# Binder mutations against a glycerol operon regulatory protein

Our target was the glycerol operon regulatory protein from Nocardiopsaceae.

Target sequence: MAEESRPAGAQAVVRALRVLHCFRDHGPELGATDIARILDLRTSTAHRLVRTLAAEGFLEQAPGTARYRLGASVAELGQVLYRQRGLHRAEPLLASLAEVTRTSPGLAVHSGRRAVVVVGGPADPESGLGVSIPLHASAMGKVLVAWNPDFDVADLGELPALTPRTITDPRRLRAELERVRERGYALNDEEQALGKRTVAVPLADEYGQVQMALALRADTEGLPLERVPELAEIGREYALAFQRVLLRPAR

Starting minibinder sequence: MSKREREYEFNRRMLRGVAEGLEEQKDNPEAQEKAKKVREILKKTEGNPGLSKEVANFLSDILFNQPDELIDIIAKKVYKDFVDRFYRKYGRRR

Backbone model:
């Protein structure tokens, strides 16, 4: 219904954007037939879309193949956003936090139904810069929603199990978010990936609204549970510095 | 220590780093004048956690009204003080 009710131009724009998201979710390299399958498009439509995106620099075709990857225009726009938001200023503080805690700290924002790492994080492609993580299964996701009065766990829909420890019951998730509010930090204890542990704390603007989450991630051996309260306290102290460097007062 | 007192002390520490970074710009009269104003605010707010919001607002204003290159210098100074303090508090000897 919704797709058929759109003007043809708007449908084409939405489809082109969905093609780019395939490379986030299914890449790093895809052919037009892969994209047609993923998006349930005719192969001729997918071919046209990828060629258009390649002509505009958003995709790049490997020479002599029918496969594509994200093109340089994506990096250019990402760099503009990074500098526009002043995210480069966080790098020295993240490096300091990494050294002091021996964790892989990162900053995340809320985007749709996911938490997106925008600065820092481990070099691991599953959890580092640019990675989009479900809100219910990440310490940063729990932080981003715990203080949001307009957030309803029901709006997440299904809560897929990423590990046997993932919270998949909405009532348990609501109870978890209450504990996050009470203690002032979130814990992800192997809920996203076995062998990994993350402590996260909120970054709030001058009005008290949580705009970002600061996460400290490590292997469970490097982040034993008895160390969690200390890391949360260190994280909260660093969060004050990040808030002053990154979050603009509303004018 | 209350949350307001912790924020007050933290933000004043950041203001000292701001003053130091501005003072290093010896060939920049505007930076020197701003450093003087930061030092005046530090003096006026000393020992008075009741001025926590005023300290926070001034810190935010001074950070947003600098060229990016100067903000980077200031952040480096604040970072060094922060690292040194946390290394003493939480770091391990090697």
């Amino acid at each position: 219904m919704a797709e058929e009710s759109r003007p043809a131009g708007a449908q084409a724009v939405v489809r082109a954007l969905r093609v780019l998201h395939c490379f986030r979710d299914h890449g790093p390299e895809l052919g037009a037939t892969d994209i047609a399958r993923i998006l349930d498009l005719r192969t001729s439509t997918a071919h046209r879309l990828v060629r258009t995106l390649a002509a505009e620099g958003f995709l790049e075709q490997a020479p002599g193949t029918a496969r594509y990857r994200l093109g340089a225009s994506v990096a250019e726009l990402g760099q503009v956003l990074y500098r526009q938001r002043g995210l480069h200023r966080a790098e020295p503080l993240l490096a300091s936090l990494a050294e002091v805690t021996r964790t892989s700290p990162g900053l995340a924002v809320h985007s749709g139904r996911r938490a997106v790492v925008v600065v820092g994080g481990p070099a691991d492609p599953e959890s580092g810069l640019g990675v989009s993580i479900p809100l219910h299964a990440s310490a940063m996701g729990k932080v981003l929603v715990a203080w949001n009065p307009d957030f309803d766990v029901a709006d997440l829909g299904e809560l897929p199990a990423l590990t046997p420890r993932t919270i998949t019951d909405p009532r348990r998730l609501r109870a978890e978010l209450e504990r996050v509010r009470e203690r002032g930090y979130a814990l992800n204890d192997e809920e996203q990936a076995l062998g990994k542990r993350t402590v996260a704390v909120p970054l709030a603007d001058e009005y008290g609204q949580v705009q970002m989450a600061l996460a400290l991630r490590a292997d469970t051996e490097g982040l034993p549970l008895e160390r969690v309260p200390e890391l949360a306290e260190i994280g909260r102290e660093y969060a004050l510095a990040f808030q002053r460097v990154l979050l603009r007062p509303a004018r | 220590m209350s949350k307001r007192e912790r924020e007050y002390e933290f933000n004043r520490r950041m203001l000292r780093g701001v003053a130091e970074g501005l003072e290093e710009q010896k060939d920049n009269p505007e930076a020197q004048e701003k450093a003087k104003k930061v030092r005046e605010i530090l003096k006026k707010t000393e020992g008075n956690p009741g001025l926590s919001k005023e300290v926070a607002n001034f810190l935010s204003d001074i950070l947003f009204n600098q060229p990016d290159e100067l903000i980077d210098i200031i952040a480096k100074k604040v970072y060094k003080d922060f690292v040194d303090r946390f290394y003493r508090k939480y770091g391990r000897r090697r």

Nothing here was measured at the bench: every structure and every effect on binding was computed.

## 1. Candidate I71Q

The I71Q variant was predicted to bind about as tightly as the running best, our starting design. In the binder's fourth helix, a branched hydrocarbon side chain became a polar amide. Neither version could be placed reliably on the target, so we had no contacts to compare and kept Ile71.

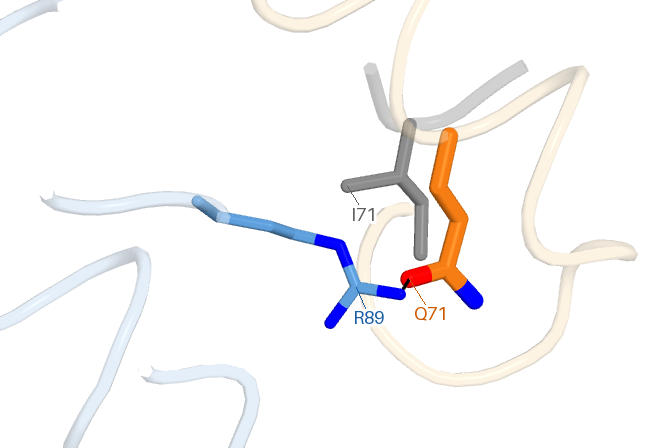
I71Q, with the old side chain in gray, the new one in orange and target Arg89 in blue. Here and below, any dashes link polar atoms that lie close in one sampled model; some don't hold up in repeat predictions, and the text doesn't count them.

## 2. Candidate F10K

Against the running best, F10K was predicted to make a poorer binder. It replaced an aromatic ring in the binder's first helix with a flexible, positively charged chain. Losing hydrophobic surface may have mattered, but both binding modes were too uncertain to tell. Phe10 stayed.

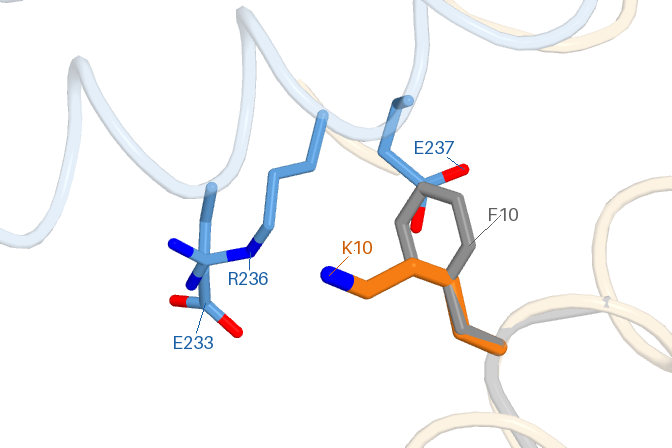
F10K near target Glu233, Arg236 and Glu237, with the old binder laid onto the new pose.

## 3. Candidate Y79N+F82R

Carrying Y79N+F82R, the binder formed a weaker modelled interaction than the running best. Its fourth helix gave up two aromatic rings for an amide and a positive charge. Again we had no trustworthy contacts, nor could we divide the cost between the mutations, and we kept neither.

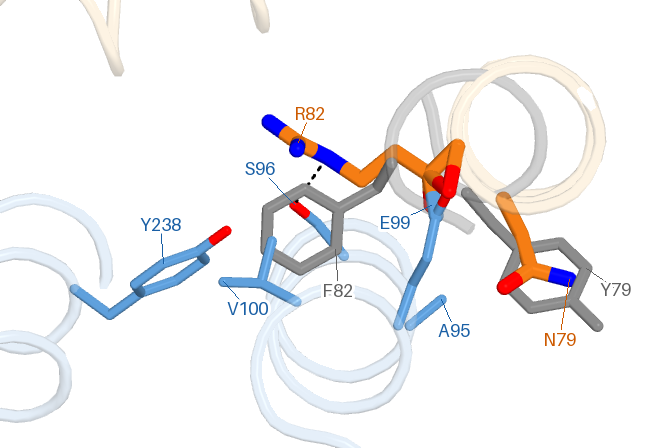
Y79N+F82R near target Ser96, Glu99, Val100 and Tyr238, with the binders superimposed.

## 4. Candidate N11D+F86Y

The N11D+F86Y variant was predicted to bind far more tightly than the running best, and a well-defined complex appeared. In the binder's first helix, Asp11 formed a salt bridge with target Arg244, which neutral asparagine could not have done. In its fourth helix, Tyr86 rested against target Glu230.

Both made chemical sense: a carboxylate faced an arginine, and a ring with an added hydroxyl met a polar neighbour. Because they arrived together, neither could take the credit alone. This became the running best.

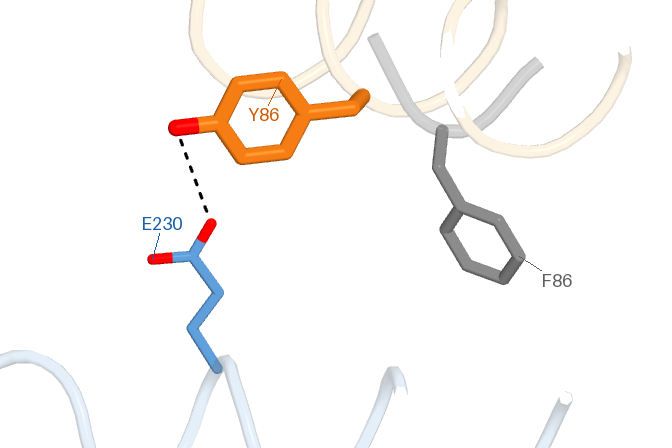
F86Y beside target Glu230, with the old binder laid onto the new pose.

## 5. Candidate R93F

Against the new running best, R93F left predicted binding about unchanged. This position lay in the binder's tail, where neither arginine nor phenylalanine kept a lasting hold on the target. That probably explained why so drastic a chemical change mattered so little. We retained Arg93.

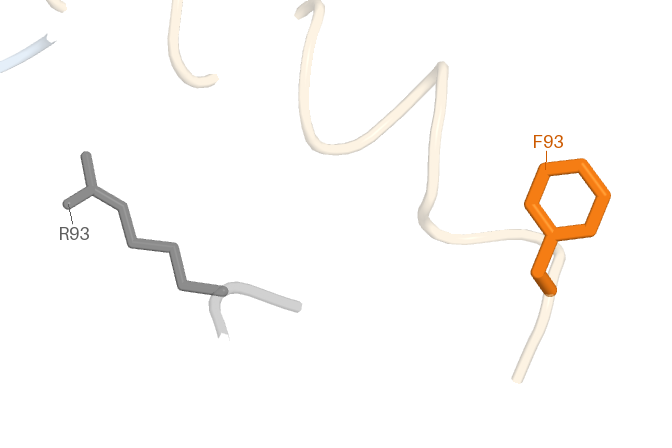
R93F in the superimposed binders, with no target residue near enough to draw.

## 6. Candidate F10Y+D11H

With F10Y+D11H, the computed interaction was far weaker than that of the running best. The binder's Phe10 had lain against target Glu237, Leu240 and Ala241, while its Asp11 paired with target Arg244. The variant had no dependable placement at all.

Histidine could not supply aspartate's negative charge, making the salt bridge a natural suspect, although the added hydroxyl at position 10 might also have contributed. We dropped both mutations.

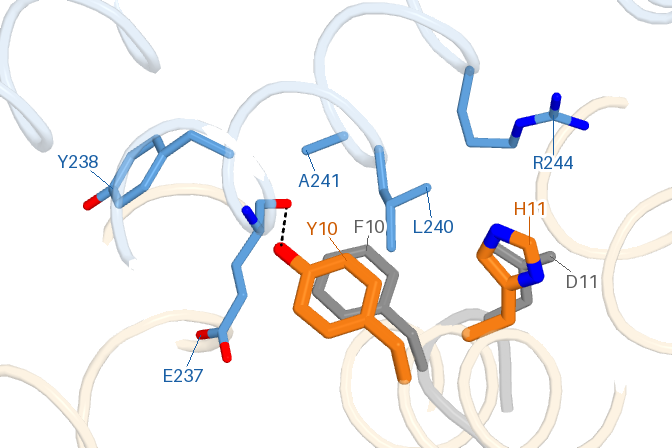
F10Y+D11H with target Glu237, Tyr238, Leu240, Ala241 and Arg244.

## 7. Candidate S60L

The S60L variant was expected to bind far less tightly than the running best. Ser60, in the binder's third helix, had nestled against target Pro249; with leucine, the complex lost its defined arrangement. Perhaps the space suited a small polar group and could not accommodate a bulky, greasy one. Serine remained.

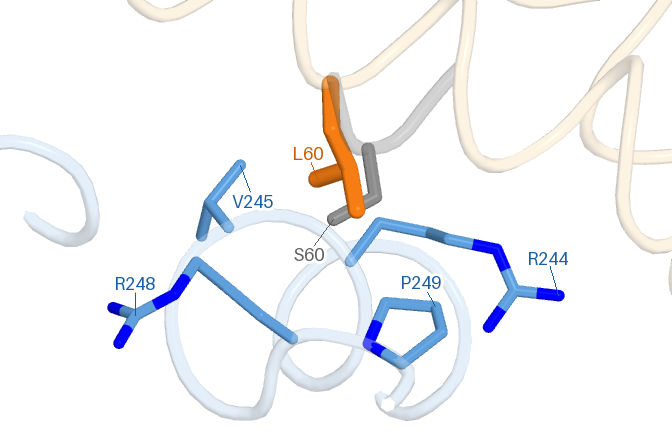
S60L among target Arg244, Val245, Arg248 and Pro249.

## 8. Candidate L63N

Compared with the running best, L63N gave a poorer predicted binder. Leu63, also in the binder's third helix, had done two jobs: packing against target Arg244 and making a backbone hydrogen bond to target Arg89. Asparagine preserved only the hydrogen bond.

Farther away, binder Phe82 traded target Val100 and Ile234 for Tyr238, binder Tyr86 picked up Ile234, and binder Phe10 lost target Glu237. Leucine's contact with the arginine may therefore have helped seat the wider interface. We kept it.

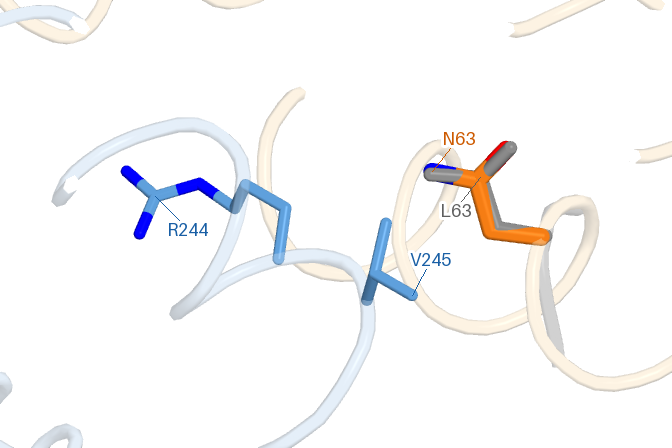
L63N beside target Arg244 and Val245.

## 9. Candidate L63E

Carrying L63E, the binder made a far weaker predicted interaction than the running best. With target Arg89 and Arg244 so close, you might have expected glutamate to find a partner, yet no reliable complex emerged. Taken with asparagine, this suggested that the position needed hydrophobic packing, even between charged neighbours. Leu63 stayed again.

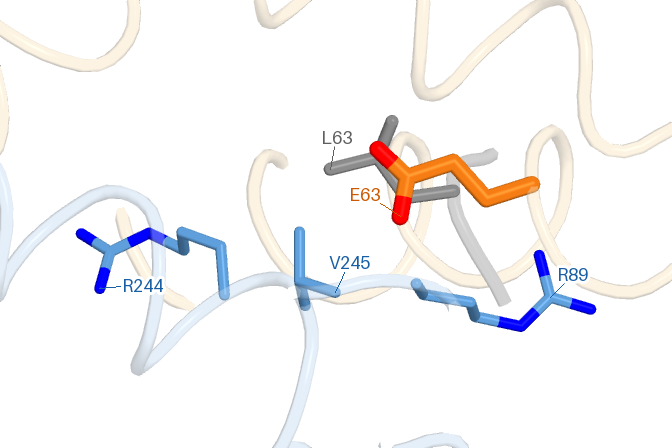
L63E with target Arg89, Arg244 and Val245.

## 10. Candidate F10Y+F82G

The F10Y+F82G variant was modelled as binding less tightly than the running best. The binder's Tyr10 still lay against target Glu237 and Leu240, losing Ala241 but adding a hydrogen bond to the Glu237 backbone. Its Gly82 held on to nothing, whereas phenylalanine had covered target Val100 and Ile234.

Removing that ring, and putting flexible glycine in a helix, plausibly did the damage. The complex's survival with Tyr10 also pointed toward D11H in candidate 6, though neither pair isolated a mutation. The running best stood.

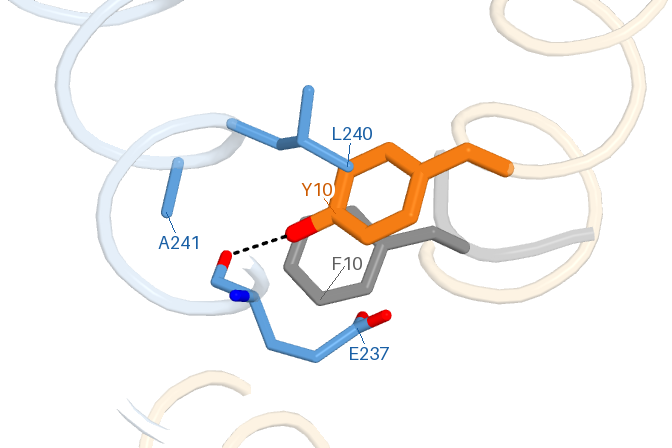
F10Y against target Glu237, Leu240 and Ala241.

## 11. Candidate K53E

Against the running best, K53E was predicted to leave a poorer binder. Lys53, in the binder's third helix, had only grazed target Glu206, and glutamate made no persistent contact. Elsewhere, binder Met14 gained target Arg244 and binder Phe82 exchanged target Val100 for Tyr238. The binder's Phe10 lost target Glu237, and its Leu63 lost the hydrogen bond to target Arg89.

Reversing the charge probably turned attraction into repulsion, which would not have required close contact. We kept lysine.

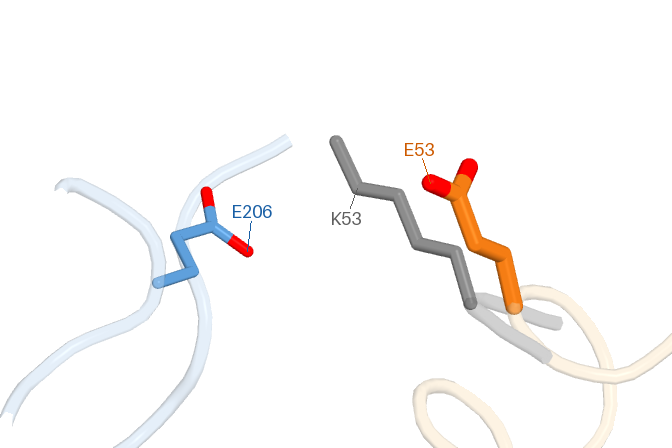
K53E near target Glu206.

## 12. Candidate A75G

With A75G, the modelled interaction was far weaker than that of the running best. Ala75, in the binder's fourth helix, had tucked against target Pro92 and Leu93. Removing just one methyl group left the binder's placement unresolved. Glycine could have cost both that packing and some helix stability, and we retained alanine.

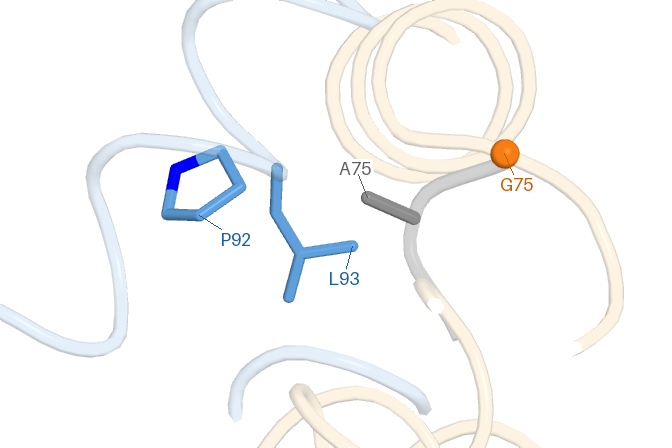
A75G near target Pro92 and Leu93, with the variant laid onto the earlier pose.

## 13. Candidate I71Y

The I71Y variant was predicted to bind more tightly than the running best. The binder's Ile71 had leaned on target Arg89 and Pro92. Tyrosine gave up the proline, stayed against Arg89 and added a hydrogen bond to its backbone.

The whole binder shifted, too. Its Ala56 met target Arg244, its Asp68 formed a salt bridge with target Arg83, and its Phe82 reached target Tyr238. Meanwhile, binder Ala75, Val78 and Tyr79 released target Leu93, Tyr238 and Glu99, respectively.

Tyrosine's combination of a broad ring and a hydrogen-bonding tip may have favored this seating. Glutamine had offered polarity without a ring, but in the starting design, so that comparison was imperfect. I71Y joined N11D+F86Y in the running best.

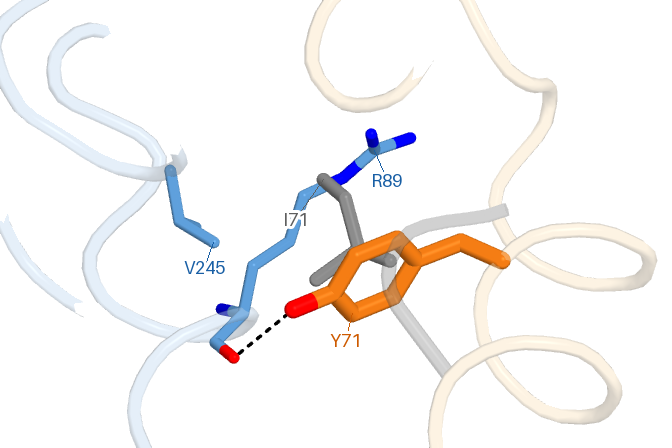
I71Y beside target Arg89 and Val245, with the old binder laid onto the new pose.

## 14. Candidate E7Y+D68L

Relative to this running best, E7Y+D68L made a far poorer predicted binder. In the binder's first helix, Tyr7 preserved glutamate's contact with target Leu240 but lost its salt bridge to Arg244. In the fourth, Asp68 had formed salt bridges with target Arg83 and Arg89 and a hydrogen bond to His88; leucine merely brushed the latter two.

Hydrogen bonds from binder Leu63 to target Arg89 and from binder Tyr86 to the target's Val100 backbone also disappeared. Removing two acids from a positively charged surface seemed the likely cause, with each one's share unknown. We kept both acids.

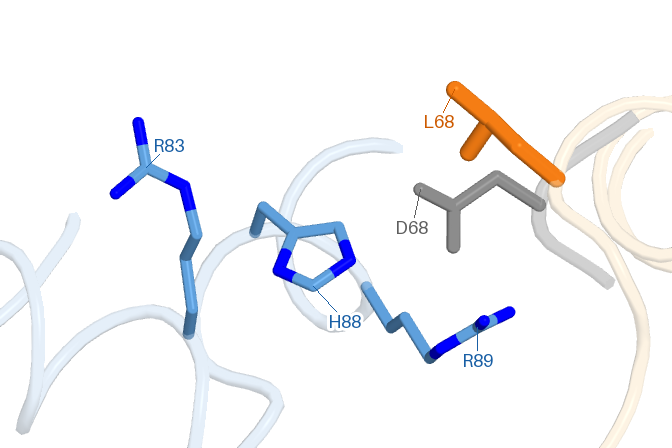
D68L with target Arg83, His88 and Arg89.

## 15. Candidate F10I

Carrying F10I, the binder formed a stronger predicted interaction than the running best. Its Phe10 had touched target Leu240 and Ala241, whereas isoleucine touched only Leu240, now joined there by binder Met14. Binder Tyr86 exchanged its hydrogen bond to the target's Val100 backbone for one to Arg227 and settled against Glu230. Binder Ala75 and Tyr90 lost target Pro92 and Ile234, respectively.

The local contacts alone did not explain the gain. A smaller, still hydrophobic side chain may have let the surrounding interface settle more comfortably. We carried F10I forward.

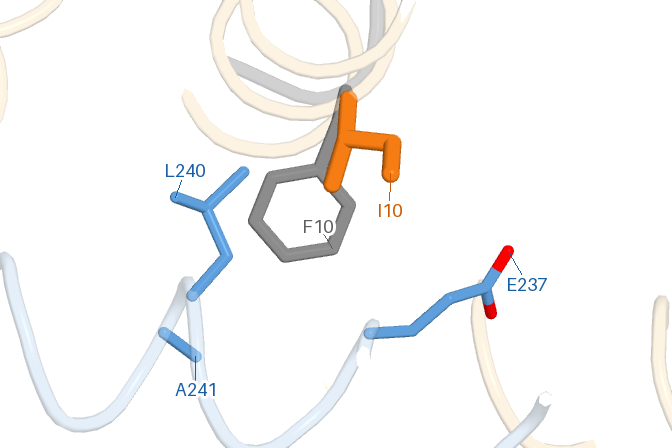
F10I near target Glu237, Leu240 and Ala241.

## What the predictions favored

The best design overall carried F10I+N11D+I71Y+F86Y. It had a confidently modelled interface and was predicted to bind far better than the start.

Final sequence: MSKREREYEIDRRMLRGVAEGLEEQKDNPEAQEKAKKVREILKKTEGNPGLSKEVANFLSDILFNQPDELYDIIAKKVYKDFVDRYYRKYGRRR

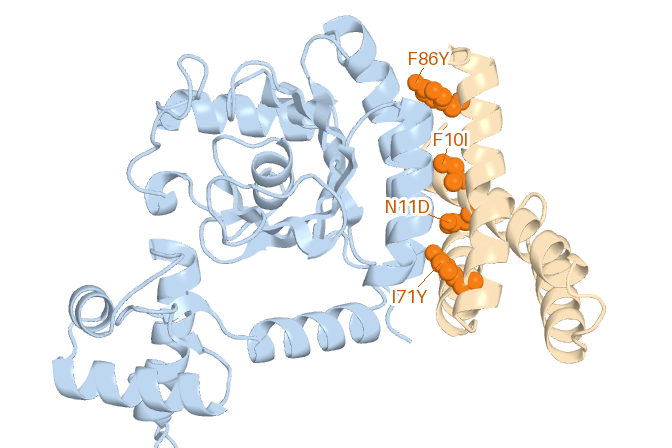
The final complex, with the target in pale blue, the binder in pale orange and side chains differing from the start as orange spheres.

So what did this target want? First, the predictions favored complementary charges: binder Glu7 and Asp11 facing target Arg244, binder Asp68 facing target Arg83 and Arg89, and binder Lys53 facing target Glu206. The evidence for those binder acids came from paired mutations.

Second, they favored well-fitted packing from the binder: isoleucine at 10, leucine at 63, a small serine at 60 and helix-friendly alanine at 75. Its aromatic Tyr79 and Phe82, changed only in pairs, covered the surface around target Tyr238. Its tyrosines at 71 and 86 combined packing with hydrogen bonds, the first at target Arg89 and the second at target Arg227 and Glu230.

Finally, the predictions argued against lysine at binder position 10, an acid at 53, bulk at 60, polar replacements at 63, glycine in the fourth helix, and removing the acids that met the target's arginines.